# Side-chain substitutions in a minibinder for a MarR family regulator

The target is a DNA-binding MarR family transcriptional regulator from Bacillaceae.

Target sequence: MIYRELFKEYHAMHRPYMNMLNELLSKHQLFSSQWGIMRTLKLEGPKNIVEIASIFYIEKPSASNLVRKLAELGYVEAVQGKDKREKIIRLTQQGETVFTEVSETIDAFLSSIVEGISEEDQRTVISALETIRKNLLK

Starting binder: SEEEERVKARLEELSKAFQEADKKDDFEEEERSYNEIMDLPQDLVAKYMSKGMMEMLQKFGERLARFYFRMFN

The two are predicted to dock like this:
């Protein structure tokens, strides 16, 4: 039953993949949650705490805690929005630099772990995973 | 075995850290302790971890997955 082998391989690679990704992030004192926030701010622009909490489906205090830690690292800052009571979170210049460095490191990592897999085979895997995701969401 | 006892003791320490972090909404500490638990031999984790604690970790893993989705989009 080939589908059992498919999911056996998925489970076997998932933990090493996550561990290596987290190790790369830790070199910049980041957890994956904090990296996700930085990426969102970079690609979608500044956001308040409520928006961050909503995007990631987490509680407001948890989002505040993550943002506070990023601010302590110097990667984000809070600025006053148009509403005096609204604080807008954005990347600092240091945060922009770290974003570029981490992005390049992650790209190099991803490229290395798919070495020996053709683009055609990668497209086939993408299609298969998309089908599985759609079947799970029915 | 001595390795099994070390894993059991480490698991108890990490579980306590996770629960305390959860009460304080300290997502970073939750994530740290979660990742370290997932780095332990999972057959031993399944053997010694309570059902309630395992359910908490599963729910946190689902929350954490939302950040992984954003890492590449």

All structures and binding changes here are computational predictions, not observations.

## 1. M71A

Binding-wise, the M71A variant is predicted to be impaired. In the binder's fourth helix, M71 lies against target L21 and W35, and its backbone hydrogen-bonds to target R39. Alanine engages only W35. Binder F72 shifts toward target L21, W35 and I106, apparently without compensating. The start remains the running best.

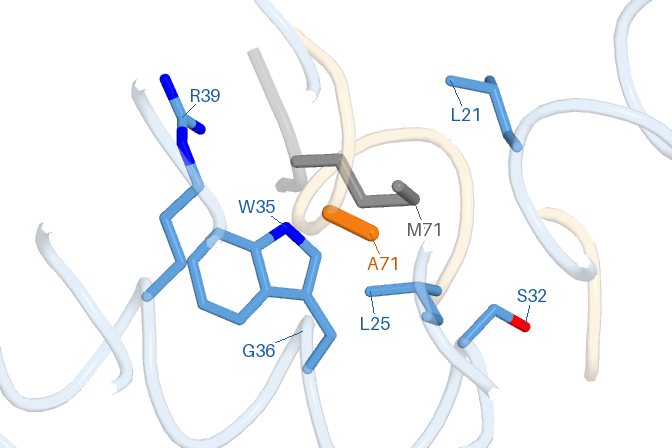
M71A near target L21, W35 and R39, with the old side chain gray, the new one orange and target residues blue. Dashes in these pictures mark polar contacts in a single prediction; the text goes by what most predictions agree on, which may be fewer bonds.

## 2. F27V, E28Q, R70S

If F27V, E28Q and R70S were made, binding would probably be compromised. In the second helix, V27 loses target S33 and N65, while Q28 adds a hydrogen bond to target K69. In the fourth, serine cannot replace R70's salt bridge to target E44 or its packing on I55 and F56. The two shortened side chains plausibly outweigh the gain.

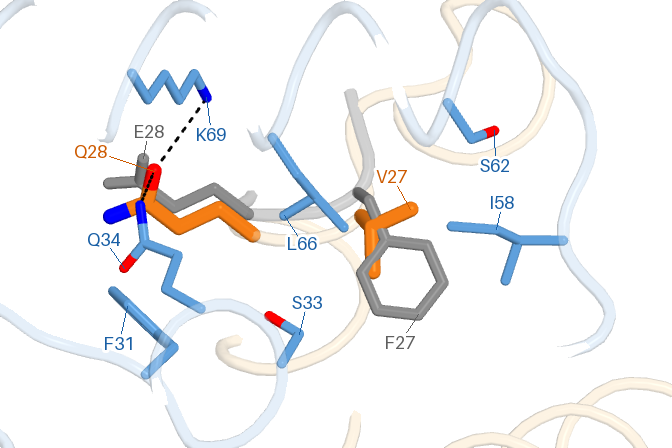
E28Q and F27V near target F31, S33, L66 and K69.

## 3. E31D, R66K, M71K

The E31D, R66K, M71K variant is predicted to bind the target far worse, and no reliable complex emerges. Binder E31, in the second helix, normally hydrogen-bonds to target S32 and S33, which aspartate may be too short to reach. Lysine at binder 71 also puts charge into a hydrophobic site, while binder 66, in the fourth helix, borders target F56 and Y57. The effects cannot be separated.

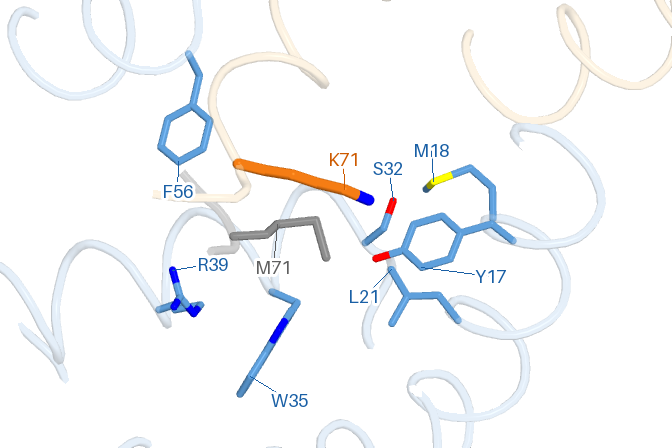
M71K near target L21, W35 and R39.

## 4. D25F, E28A, E30Q

The predicted outcome of D25F, E28A and E30Q is a more stable complex. In a binder loop, F25 extends aspartate's contact with target P61 to E59. A28 still touches target F31 and K69 but loses a hydrogen bond to Q34, and binder 30 has no steady contact either way. Binder D26 gains a salt bridge to target K69.

Placing a ring against proline and removing an acid near target E59 may both help, though neither is isolated. This variant becomes the running best.

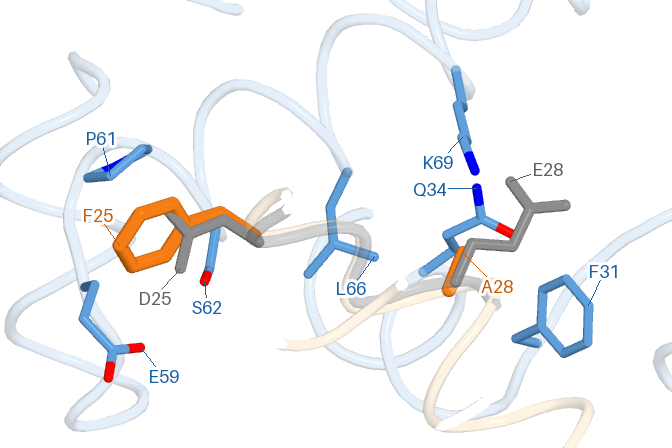
E28A and D25F near target F31, E59, P61 and K69.

## 5. F25D, Y34E, R66H

The F25D, Y34E, R66H variant shows much poorer predicted binding. Aspartate at binder 25 gives up target E59, E34 in the second helix loses tyrosine's faint touch on target R15, and H66 keeps target F56 and Y57. These modest contact changes hardly explain so large a drop.

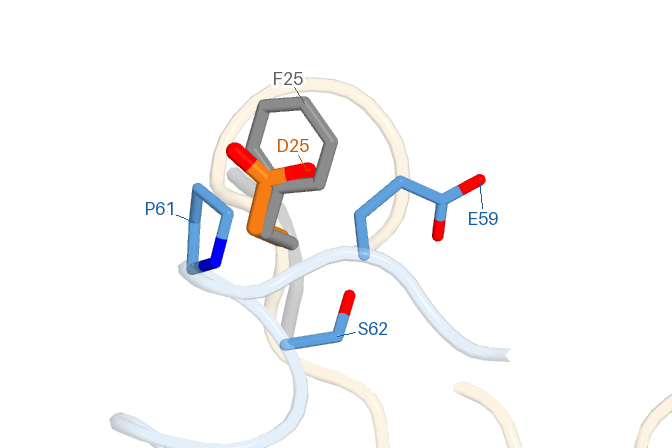
F25D near target E59, P61 and S62.

## 6. F27W, E31F, R66M

With F27W, E31F and R66M in place, predicted binding is far weaker than for the running best. No dependable pose is found. Phenylalanine at binder 31 cannot make glutamate's side-chain hydrogen bonds, and tryptophan may crowd the site that binder F27 occupies among target S33, I58, S62 and L66.

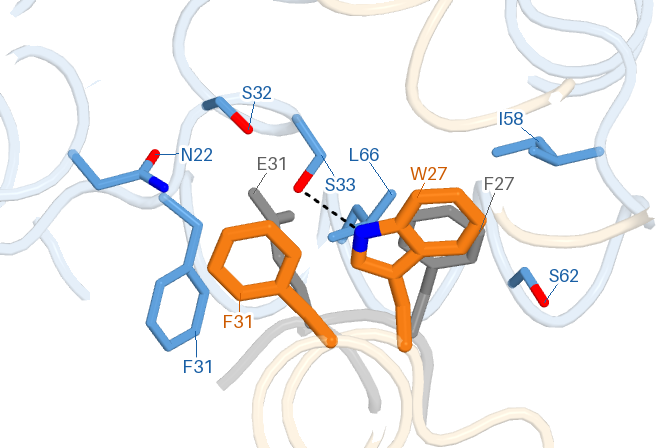
F27W and E31F near target S32, S33, I58 and L66.

## 7. R63L, L64E, R70K

Binding-wise, the R63L, L64E, R70K variant is predicted to be severely impaired. All three lie in the fourth helix. L63 trades a salt bridge with target E59 for packing on Y57. E64, like leucine, only grazes target S32. K70 keeps the bridge to target E44 but loses T40. The broken E59 pair is a plausible contributor, especially with a new acid next door on the binder.

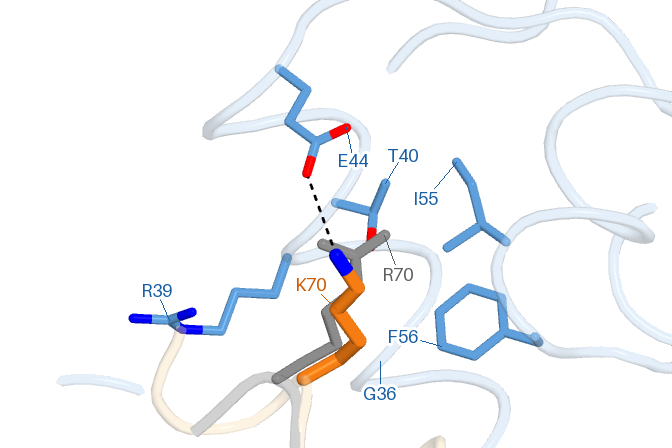
R70K near target R39, T40, E44 and F56.

## 8. F25Y, E31T, Y68S

If F25Y, E31T and Y68S were made, binding would probably be badly compromised. Y25 adds contacts with target S62 and N65, but T31 loses the hydrogen bonds to target S32 and S33. In the fourth helix, S68 merely brushes target M18, whereas tyrosine packed on M18 and S32 and hydrogen-bonded to N22. Both shortened residues thus withdraw from target S32, which may explain the loss.

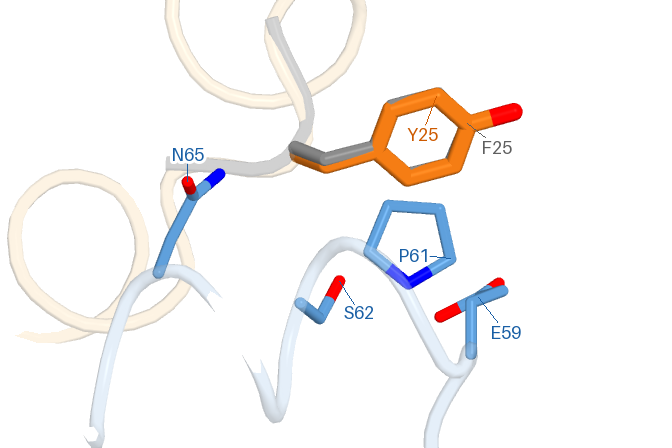
F25Y near target E59, P61, S62 and N65.

## 9. D26M, R70E, N73Y

The D26M, R70E, N73Y variant is predicted to bind the target worse. Loop residue M26 exchanges the salt bridge to target K69 for packing on N65, and E70 places negative charge beside target E44. At the binder's C-terminus, Y73 gains packing on target R39 and L43, seemingly too little to repay the electrostatic cost.

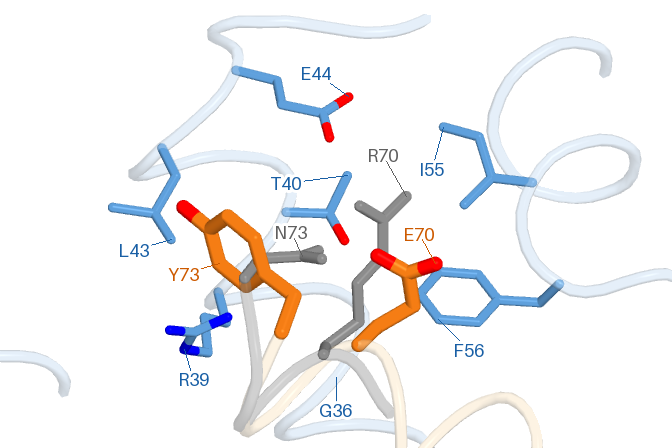
R70E and N73Y near target R39, L43 and E44.

## 10. M71A

The predicted outcome of M71A is now a more stable complex. In this background binder M71 touches only target L21. Alanine instead packs on target W35 and hydrogen-bonds to it through the backbone. Binder F72 gains target M18, and the backbones of binder K24 and F25 reach target N65.

Unlike in variant 1, methionine has no W35 or R39 contact to surrender, which may explain the reversal. A71 joins the running best.

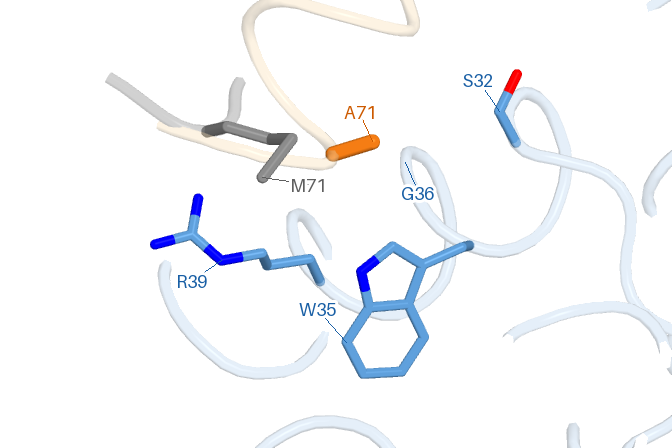
M71A near target W35 and R39, with the old binder laid onto the new pose.

## 11. E31K

The E31K variant shows much poorer predicted binding, with no credible pose. Here binder 31 changes alone. Glutamate can accept hydrogen bonds from the backbone and hydroxyls of target S32 and S33, whereas lysine's amine is a donor. The well-placed carboxylate appears to anchor the complex.

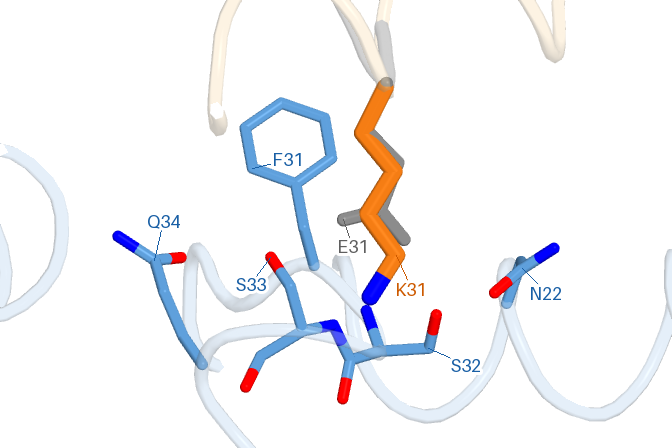
E31K near target F31, S32 and S33, with the variant laid onto the earlier design's pose.

## 12. D39N, F67I, Y68Q

With D39N, F67I and Y68Q in place, predicted binding is stronger than for the running best. N39, in the second helix, keeps its hydrogen bond to target N19. I67, in the fourth, retains target S33 and F56 but gives up I37, I58 and L66. Q68 preserves packing on target M18 and S32 and adds a hydrogen bond to S32.

That bond may help, but no substitution is tested alone, and the gain comes despite reduced packing. All three are carried forward.

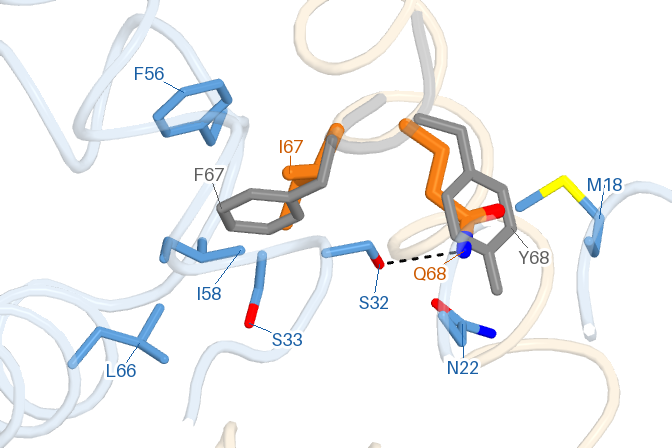
F67I and Y68Q near target M18, S32, S33 and F56.

## 13. M38D

Binding-wise, the M38D variant is predicted to be essentially unchanged. M38, in the second helix, rests on target R15. Aspartate scarcely reaches that arginine and forms no salt bridge, suggesting that this contact matters little. Methionine stays.

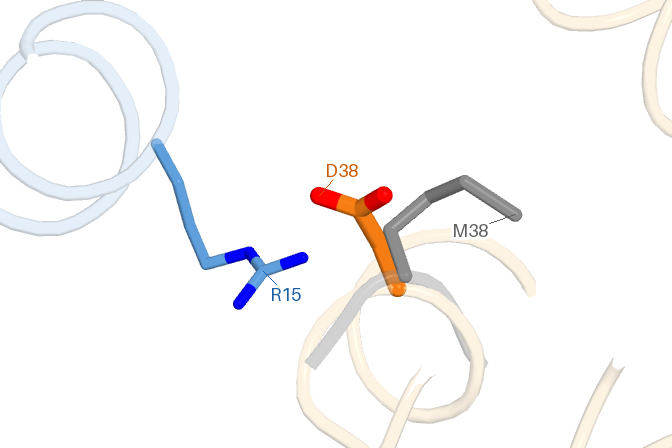
M38D near target R15.

## 14. F25P, E31A, Q68V

If F25P, E31A and Q68V were made, binding would probably be severely compromised. No trustworthy pose results. Alanine removes the carboxylate from binder 31, valine cannot form Q68's side-chain hydrogen bond, and proline may distort the binder loop. Any of these could contribute.

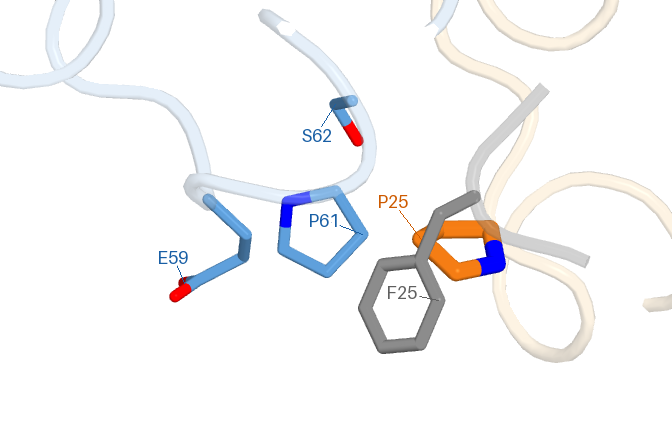
F25P near target E59, P61 and S62.

## 15. L64V

The L64V variant is predicted to bind the target worse. Both residues only skim target S32, so contacts do not explain the result. Valine's lower helix propensity might unsettle the binder's fourth helix.

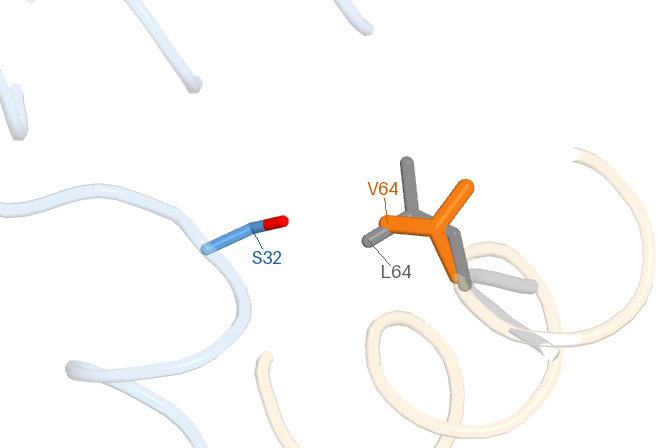
L64V near target S32.

## 16. F27Y, E31W, R66K

The predicted outcome of F27Y, E31W and R66K is a greatly destabilized complex, whose pose is uncertain. Tryptophan replaces the binder's anchoring carboxylate with a bulky ring. That alone might suffice, so we learn little about Y27 or K66.

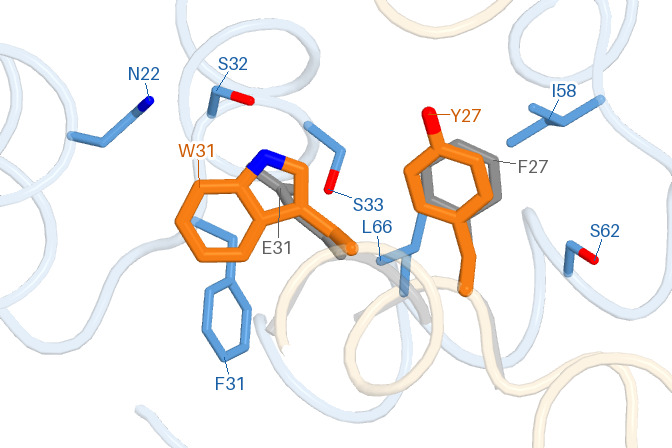
E31W and F27Y near target S32, S33, I58 and L66.

## 17. R63K, L64W, Q68L

The R63K, L64W, Q68L variant shows poorer predicted binding. K63 preserves the salt bridge to target E59. L68 keeps target M18 but loses S32, while W64 now packs on M18 and hydrogen-bonds to S32. Binder F72 loses M18. Perhaps the large indole disturbs its neighbors, but the contacts give no clear cause.

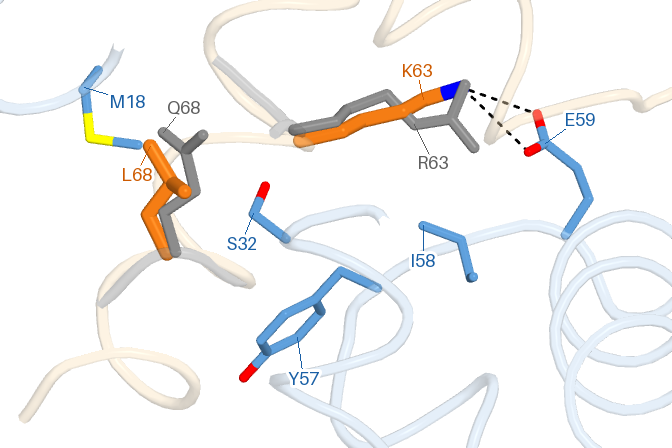
Q68L and R63K near target M18, S32 and E59.

## 18. F27M, N39T, R70P

With F27M, N39T and R70P in place, predicted binding is far weaker than for the running best. M27 retains most of phenylalanine's packing, but T39 loses the hydrogen bond to target N19. P70 abandons target T40, E44, I55 and F56 and probably bends the helix, consistent with binder A71 and F72 also losing contacts.

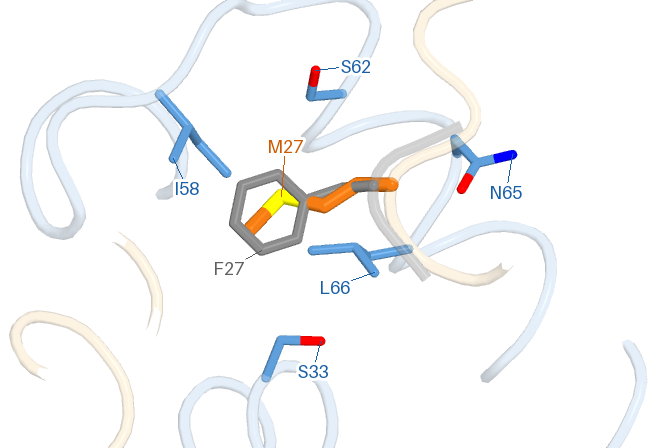
F27M near target S33, I58, S62 and L66.

## What this target wants

The overall best is variant 12, carrying D25F, E28A, E30Q, D39N, F67I, Y68Q and M71A. It is predicted to bind far better than the start, with a confidently modelled interface.

Final binder: SEEEERVKARLEELSKAFQEADKKFDFAEQERSYNEIMNLPQDLVAKYMSKGMMEMLQKFGERLARIQFRAFN

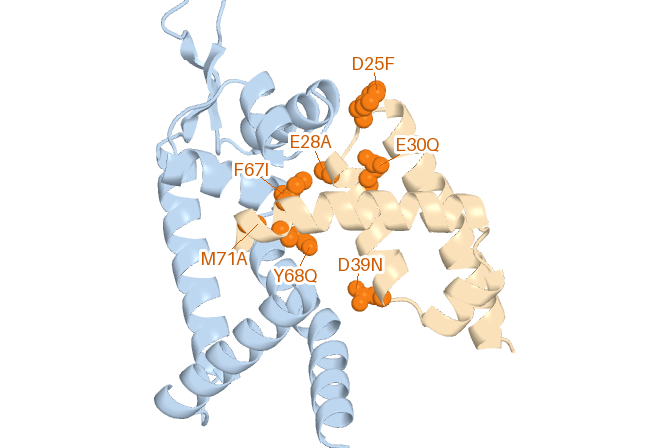
The final complex, with the target pale blue, the binder pale orange and side chains that differ from the start as orange spheres.

The predictions most clearly favor glutamate at binder 31, facing target S32 and S33. Every variant replacing it fares far worse. They also favor arginine at binder 70, pairing with target E44 and lying along I55 and F56, although it never changes alone. Binder R63 and D26 supply complementary charges for target E59 and K69.

For packing, the favored design uses phenylalanines at binder 25 (target P61), 27 (target I58 and L66) and 72 (target M18, L21 and W35), the last never varied. It accommodates isoleucine at binder 67 and polar amides at 39 and 68. Alanine at binder 71 helps only in the later background, while binder 38 tolerates aspartate.

The predictions argue against losing the carboxylate at binder 31 or using valine at 64. More tentatively, they disfavor an acid or proline at 70 and broken salt bridges, even in exchange for new packing.